# An antibody Fv against a Vibrio phage protein

The starting design is an antibody Fv that sits on a largely helical face of a phage protein from Vibrio. Every structure and binding effect described here is computed, not measured.

Target sequence: MFEYIYEGTRHTDTSTDYMSKLGMTDEAIESILQQRDFELSRNYQLRSDAYKRESDPLYIEWQFELESGNSASDDYKKKWMDKVVEIKTRYPLPDGSA

Starting VH and VL, each numbered sequentially: VH: QVQLVQSGAEVKKPGSSVKVSCKASGYTFTSYLTHWVRQAPGQGLEWIGYIDASFKLIEYNQKFKDKATITADESTNTAYMELSSLRSEDTAVYYCARLRLWRMYWGQGTLVTVSS VL: DIQMTQSPSTLSASVGDRVTITCSASSSVILLHWYQQKPGKAPKLLIYTTTNLKSGVPARFSGSGSGTEFTLTISSLQPDDFATYYCHQGYHIEGTFGQGTKVEVK

Predicted structure:
């Protein structure tokens, strides 16, 4: 979750209305929004790297078991899906879409 | 026996939306991912995203995250893709596909034409 | 995201020619597939997992490579082989295609 400090207090709400009501200048609001967008856009790359390192091996295991006709292949699918969901939670994207 | 049958061609005006369907048969729909891919006239194949048929997981190519909405109906073994705010550059053949380790099964394609 | 780059984009050839198409990946892949596509038709799988011919695919098609560099070869081009060819990596679930190589009549 993106957070910022304003006048010594931690905040997570980045709506313009909220920040204006805190008394933030337009310049300060713009700076916070730019920092938020930078940090959350970095999550796209971190998510991609995590897929490569962590979930793709599980995906390959699942696909192999599926193509081999293993009746338990759904268990491998679940392991892969759980890892992907965990990665998405760890590195959320800027627009709030999951 | 594995089949992916898509809805028919659509002609749409700019700014409108379209929903393409993909009915699966011959396999356990909830055990596989359904992918969506498009091909604009004279262009290559572009991956749009996938859905787990049990509705547990959806992924989008970031290029299409604000354009496409992928859904599925387990009771009818049908995946859907809705394209919003259509523009002329969205004119393409849209395919659904089932992912396998060493092959995909493809639907027959759905031509979406965006024209004034 | 794995970027897939095919070379060449277009290839002019005659029947009987040996045709070679390359696919370069931005990072290592193990699930590399080759597809053939003719106008108005869905892509047709030729080769799966780098070297394995799909049942019914003529023996003049072969695949090779590993890591980041892969090759599709047609040993003696036939009239039916004029088409567009795509590589596809299935390692990363998001799946990516090369931009395609059109093989056309010289």
């Amino acid at each position: 979750m993106f957070e910022y400090i304003y006048e010594g207090t931690r905040h997570t709400d980045t709506s313009t209305d909220y920040m204006s009501k805190l008394g933030m200048t337009d310049e300060a609001i713009e700076s916070i929004l730019q920092q938020r967008d930078f940090e959350l856009s970095r999550n796209y790359q971190l998510r991609s790297d995590a897929y490569k390192r962590e979930s793709d091996p599980l995906y390959i295991e699942w696909q192999f078991e599926l193509e081999s006709g293993n009746s338990a292949s759904d268990d491998y699918k679940k392991k892969w899906m759980d890892k992907v969901v965990e990665i998405k939670t760890r590195y959320p994207l800027p627009d709030g879409s999951a | 026996q594995v089949q992916l049958v898509q809805s028919g061609a659509e002609v749409k005006k700019p700014g409108s939306s379209v929903k393409v369907s993909c009915k699966a048969s011959g396999y356990t729909f909830t055990s596989y991912l359904t992918h969506w891919v498009r091909q604009a006239p004279g262009q290559g194949l572009e991956w749009i995203g996938y859905i787990d048929a049990s509705f547990k997981l959806i992924e989008y190519n970031q290029k299409f995250k604000d354009k496409a909405t992928i859904t599925a109906d387990e009771s009818t073994n049908t995946a859907y893709m809705e394209l919003s705010s259509l523009r002329s550059e969205d004119t393409a053949v849209y395919y659904c596909a089932r992912l396998r380790l060493w092959r995909m099964y493809w639907g027959q394609g759905t031509l979406v034409t965006v024209s004034s | 995201d794995i970027q897939m780059t095919q070379s060449p984009s277009t290839l002019s050839a005659s029947v009987g020619d040996r045709v070679t198409i390359t696919c370069s990946a931005s990072s290592s892949v193990i699930l590399l597939h080759w597809y053939q596509q003719k106008p108005g038709k869905a892509p047709k799988l030729l080769i799966y997992t780098t070297t394995n011919l799909k049942s019914g695919v003529p023996a003049r098609f072969s695949g090779s490579g590993s890591g980041t560099e892969f090759t599709l070869t047609i040993s003696s081009l036939q009239p039916d082989d004029f088409a567009t060819y795509y590589c596809h990596q299935g390692y990363h679930i998001e799946g990516t295609f090369g931009q395609g190589t059109k093989v056309e009549v010289k």

VH L33, Y50 and L57 gather around target W80, while VH D52 and E59 form salt bridges with target K77 and K88. CDR-H3 lies along target Y59, Q63 and E67, and CDR-L3 meets target D56, Y59, I60 and W80.

## The VH loops around target W80 and Y59

My prediction is that VH L33→N, Y50→L and L101→I together weaken binding. The original residues touch target W62, W80, Q63 and E67, and the mutant cannot be placed reliably. A polar asparagine and a smaller leucine may cover W80 poorly, though no mutation is isolated.

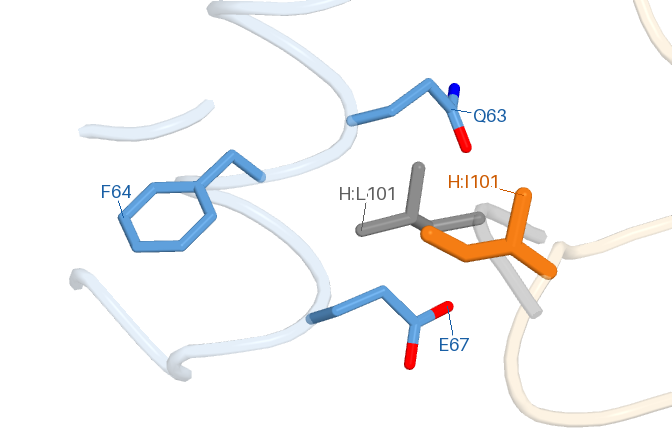
VH L101→I, overlaid on the earlier pose near target Q63, F64 and E67, with the old side chain gray, the new one orange and the target blue. These views use one predicted model apiece and draw its polar contacts as dashes; the text follows the consensus of the predictions, so the two can differ.

The VH E59→V mutant should bind less avidly than the running best, still the starting design. The glutamate packs and hydrogen-bonds against target Y51 and pairs with target K88. Valine can make neither polar bond, which probably explains the loss, although its placement is uncertain.

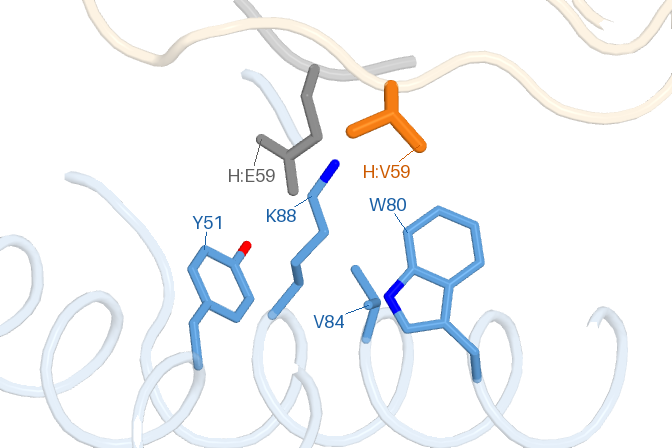
VH E59→V, overlaid on the earlier pose near target Y51, W80 and K88.

For VH F55→Y and I58→T with VL G90→A, the predicted result is a gain, and this mutant becomes the running best. VH Y55 rests against target K77 and M81, where phenylalanine made no lasting contact. VH T58 keeps the backbone hydrogen bond to target K88, and VL 90 stays off the target. The tyrosine is a plausible cause, but the three mutations share the credit.

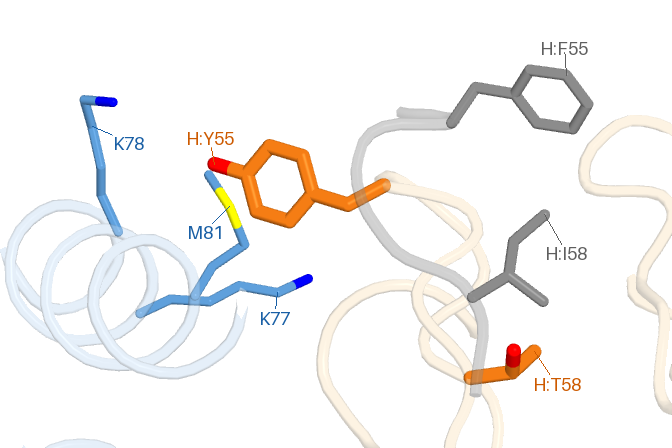
VH F55→Y and I58→T, with target K77, K78 and M81.

VH L99→V is computed to give weaker binding. Leucine lies against target Y59, and the mutant has no dependable pose. The shorter valine may fail to reach the ring.

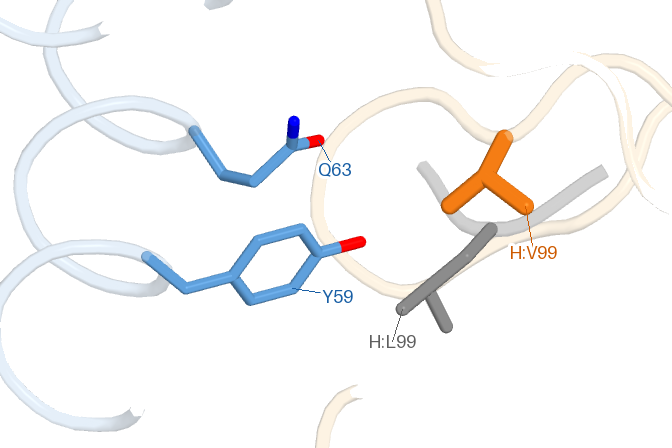
VH L99→V beside target Y59 and Q63.

## The first loops, the K88 edge and CDR-L3

The predicted effect of VH S31→I and Y55→E with VL L31→F is much weaker binding. VH S31 only grazes target W62, Q63 and L66, and VL L31 has no regular partner. The new arrangement is unresolved, but bulk at either position could crowd the interface, and glutamate removes the ring lying on target K77 and M81.

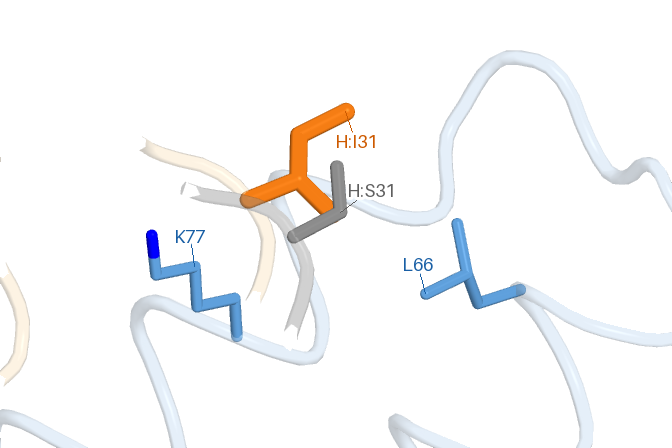
VH S31→I near target L66 and K77.

I expect VH T58→Q, E59→L and L99→V to weaken binding greatly. No trustworthy pose emerges. Glutamine could in principle keep the backbone bond to target K88, but leucine gives up the polar bonds to target Y51 and K88, and the valine is already unfavorable alone. The penalties may add up.

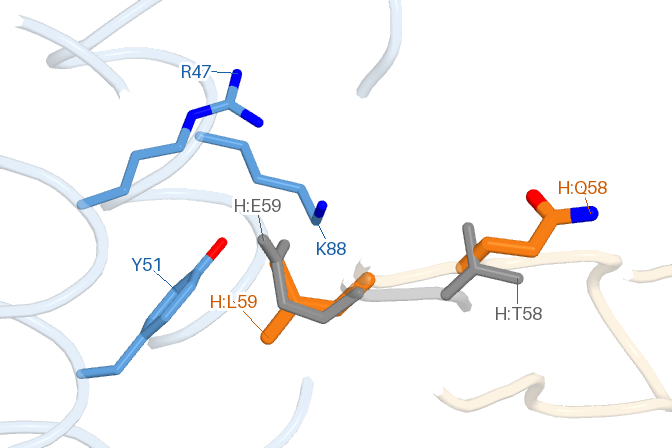
VH E59→L and T58→Q, overlaid on the earlier pose near target R47, Y51 and K88.

The mutant with VH W102→R, VL L31→P and VL I93→L should bind less avidly than the running best. Here VH W102 covers target I60 and F64, while VL I93 touches target D56, Y59 and W80 and bonds to D56 through its backbone. The new contacts are unknown. A charge on that nonpolar patch, or a proline constraining CDR-L1, could be responsible.

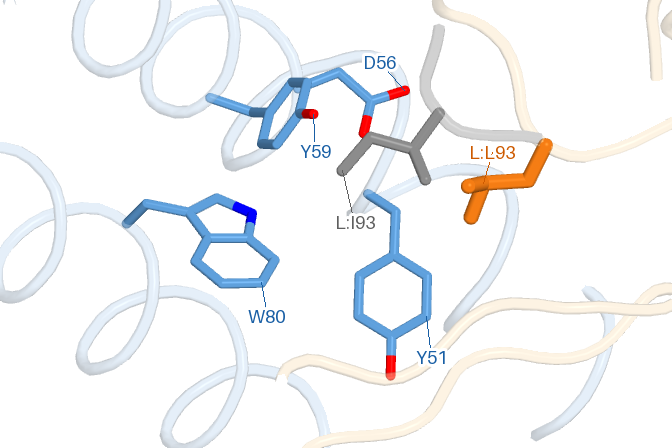
VL I93→L, overlaid on the earlier pose near target Y51, D56, Y59 and W80.

With VH Y50→D, VL Y91→K and VL I93→F, the prediction is a loss, again without a settled pose. Aspartate replaces a ring that lies on target W80, lysine replaces one that brushes target D56, P57 and I60, and phenylalanine enlarges VL 93. Burying new charges may be costly, but the effects cannot be separated.

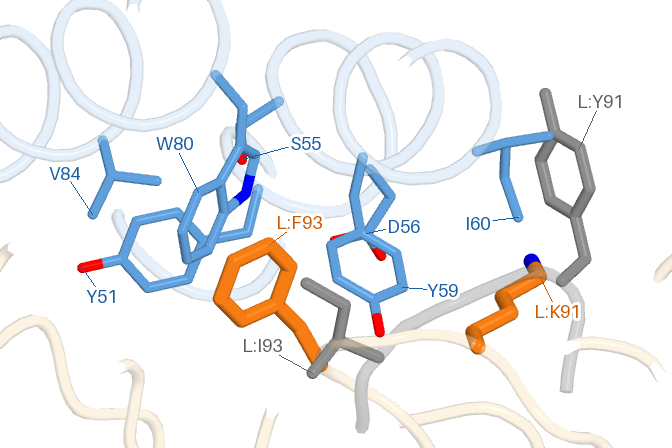
VL I93→F and Y91→K, overlaid on the earlier pose near target Y51, D56, Y59, I60 and W80.

VL I93→D alone is computed to give far weaker binding. Although the mutant's position is unclear, the chemistry suggests why. A carboxylate replaces the hydrocarbon against target Y59 and W80, and it would sit near the like charge of target D56.

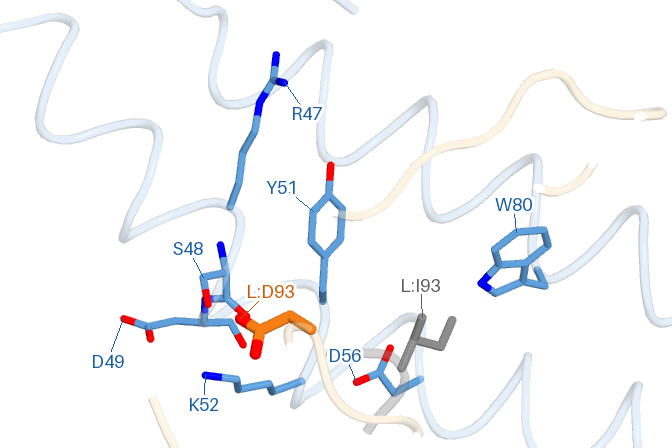
VL I93→D, overlaid on the earlier pose near target Y51, D56 and W80.

## CDR-H3 beside target I60 and F64

VH L101→F is expected to leave binding about the same. Leucine touches target E67, whereas phenylalanine finds no consistent partner, so that contact seems to contribute little. The mutation is not kept.

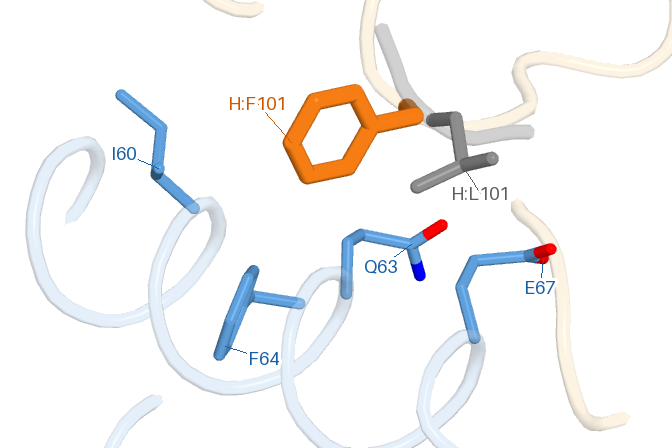
VH L101→F among target I60, Q63, F64 and E67.

My prediction is that VH W102→F strengthens binding, and it joins the running best. Tryptophan lies on target I60 and F64, while phenylalanine lies on Y59 and I60. The smaller ring remains nonpolar and may fit more easily against this helix.

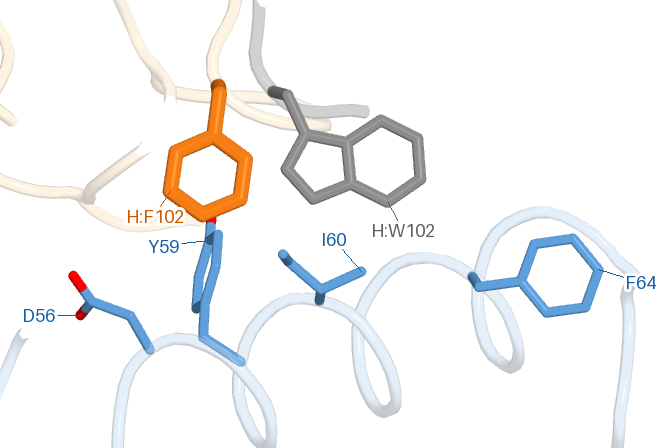
VH W102→F with target D56, Y59, I60 and F64.

## The S48 and K77 flanks

The VL E94→L mutant should bind less avidly than the running best. Glutamate skims target S48, and leucine merely skims target Y44. Elsewhere VH L33 shifts from target Y59 to W62, VH D52 gains target M81, and a backbone bond to target Q63 passes from VH S31 to L101. VH Y32 loses its hydrogen bond to target E67. The leucine seems to shift the fit without finding a useful surface.

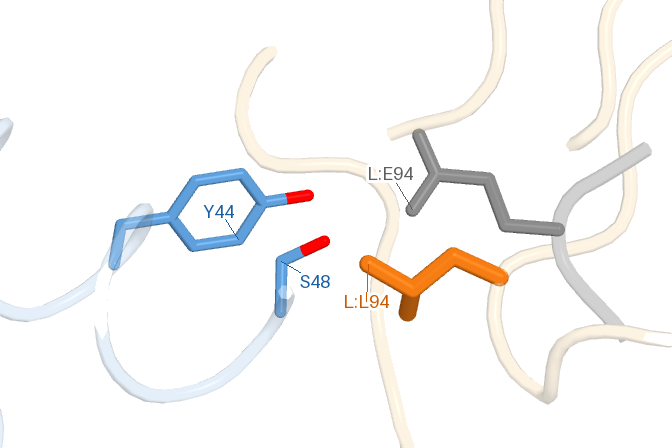
VL E94→L near target Y44 and S48.

For VH S31→K and D52→S with VL E94→L, the modelled result is a large loss, with no clear docking. In the running best, VH S31 touches target L66 and bonds through its backbone to Q63, and VH D52 pairs with target K77. Removing that acid while adding a lysine nearby plausibly makes the surface unwelcoming to K77.

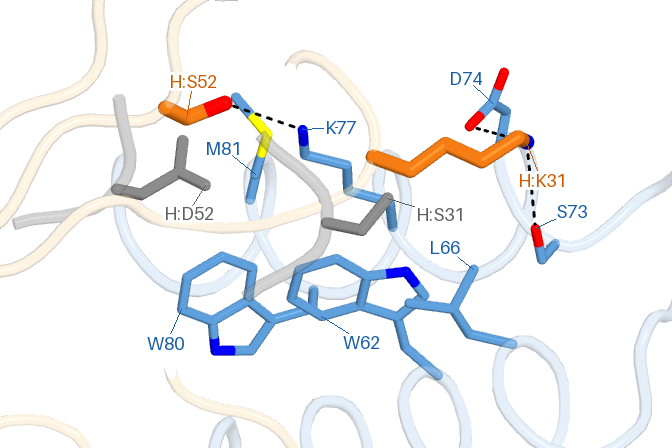
VH S31→K and D52→S near target W62, L66, K77 and W80.

VH S54→Q and R100→G with VL E94→L are computed to give tighter binding, so all three are carried forward. VH Q54 keeps the hydrogen bond to target K77, and glycine surrenders the salt bridge to target E67. VL L94 now settles on target S48 and Y51, VH L101 gains target I60 and F64, and VH L33 gains target W62. VH S31 loses its contacts and VH Y32 its bond to E67. Since the leucine is unfavorable alone, its value appears to depend on its companions, perhaps because glycine lets CDR-H3 reseat.

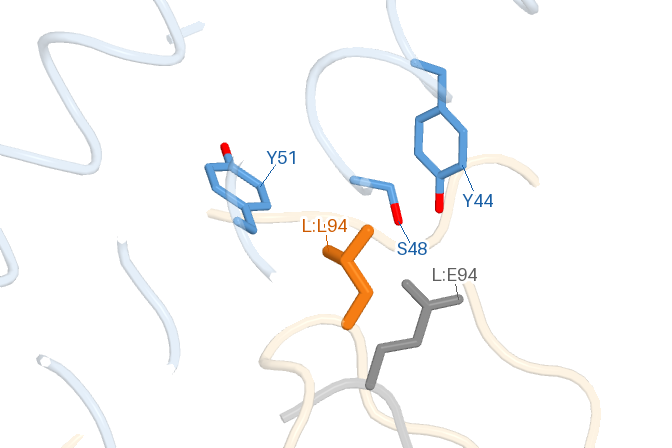
VL E94→L with target Y44, S48 and Y51.

The expected effect of VH D52→S and L101→F with VL L94→T is much weaker binding. VH F101 preserves the leucine's contacts, but serine loses target K77 and M81, and threonine moves from target S48 and Y51 to K52. VH T30 also releases K77, and VH Y50 leaves target W80, despite new contacts elsewhere with target Y59 and Y44. The missing salt bridge is a reasonable suspect.

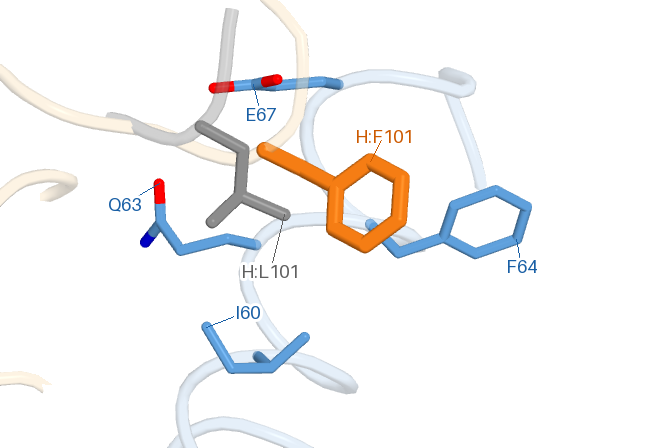
VH L101→F beside target I60, Q63, F64 and E67.

## CDR-H2 and CDR-L3 across the interface

I expect VH T28→S, D52→A and L57→F to weaken binding. VH 28 is out of contact either way, and phenylalanine meets the same target W80, M81, V84 and K88 as leucine. Alanine loses both target K77 and M81, which again suggests that the acid matters.

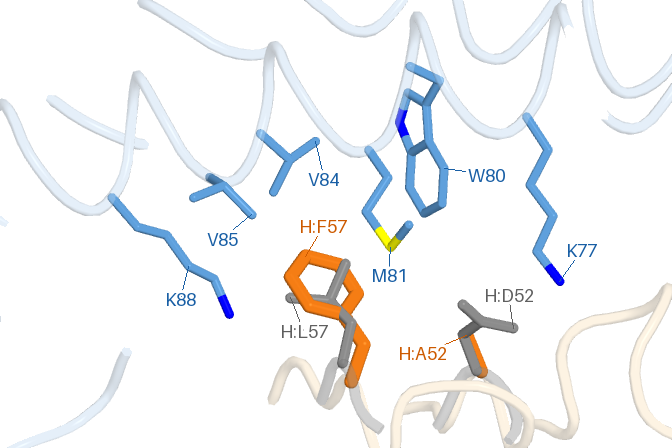
VH L57→F and D52→A with target K77, W80, M81, V84 and K88.

The mutant with VH Y32→G, VH Y55→L and VL Y91→K should bind far less avidly than the running best. Glycine gives up target L66, leucine keeps target M81 but not K77, and lysine only brushes target I60 and D56. Other VL contacts with target S48, Y51 and K52 also disappear. Removing these rings probably loosens both sides of the interface.

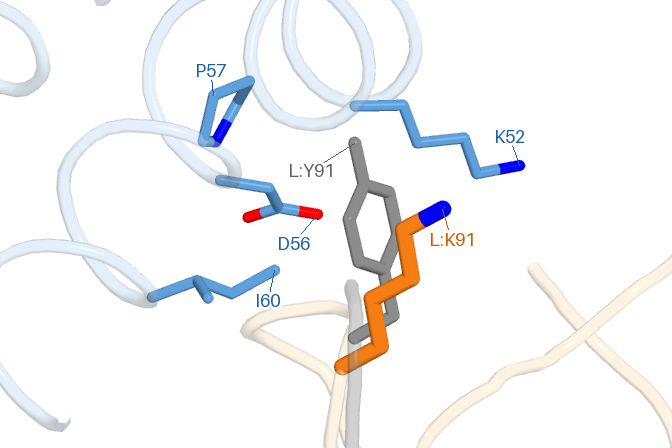
VL Y91→K near target K52, D56, P57 and I60.

For VH D52→E with VL I93→H and L94→G, the prediction is rough parity, and the running best stands. Glutamate retains the salt bridge to target K77 and the contact with M81. Histidine trades target D56 and Y59 for Y51, which VL 94 vacates. VL S27, Y91 and H92 gain contacts, while VH Q54, Y55 and L101 lose some. The exchanges appear to balance, with the negative charge at VH 52 preserved.

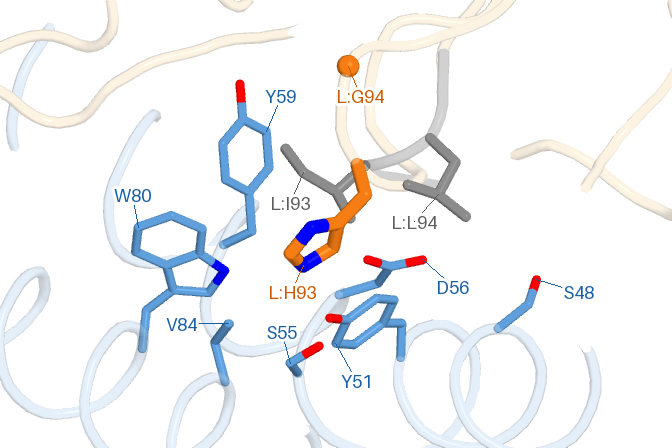
VL I93→H and L94→G near target S48, Y51, D56, Y59 and W80.

## What the target asks of a binder

The best design overall carries VH S54→Q, F55→Y, I58→T, R100→G and W102→F, with VL G90→A and E94→L. It is predicted to bind far better than the start, and its modelled interface is moderately certain.

Final VH and VL: VH: QVQLVQSGAEVKKPGSSVKVSCKASGYTFTSYLTHWVRQAPGQGLEWIGYIDAQYKLTEYNQKFKDKATITADESTNTAYMELSSLRSEDTAVYYCARLGLFRMYWGQGTLVTVSS VL: DIQMTQSPSTLSASVGDRVTITCSASSSVILLHWYQQKPGKAPKLLIYTTTNLKSGVPARFSGSGSGTEFTLTISSLQPDDFATYYCHQAYHILGTFGQGTKVEVK

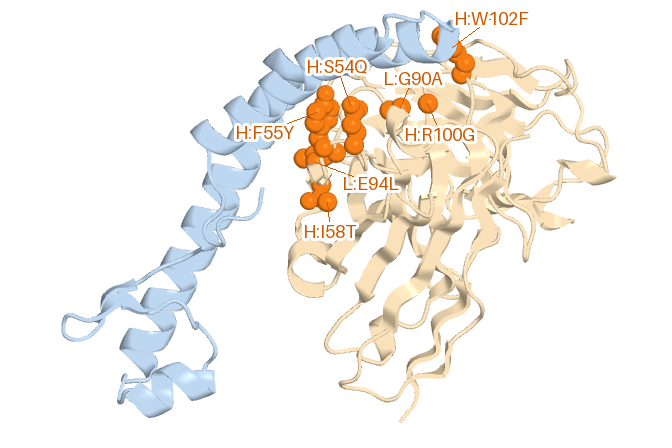
The final complex, with the target pale blue, the binder pale orange and side chains that differ from the start shown as orange spheres.

The predictions favor acids facing the target's lysines: aspartate, or possibly glutamate, at VH 52 for K77, and glutamate at VH 59 for K88 and Y51. Between them, VH L33, Y50, Y55 and L57 supply nonpolar and aromatic cover for target W80 and M81, although that evidence comes from combined mutations.

Around target Y59, I60 and F64, the predictions favor leucine over valine at VH 99 and phenylalanine over tryptophan at VH 102. VH 101 accepts leucine or phenylalanine. Isoleucine suits VL 93, with histidine tolerated in one combination. Leucine at VL 94 is favored only alongside VH Q54 and G100, a setting in which the salt bridge from VH 100 to target E67 is dispensable.

The clearest things to avoid are an acid at VL 93 and removal of the acids at VH 52 and 59. Bulky residues at VH 31, lysine at VL 91 and replacement of the tyrosines at VH 32, 50 and 55 also accompany predicted losses, though none is tested alone.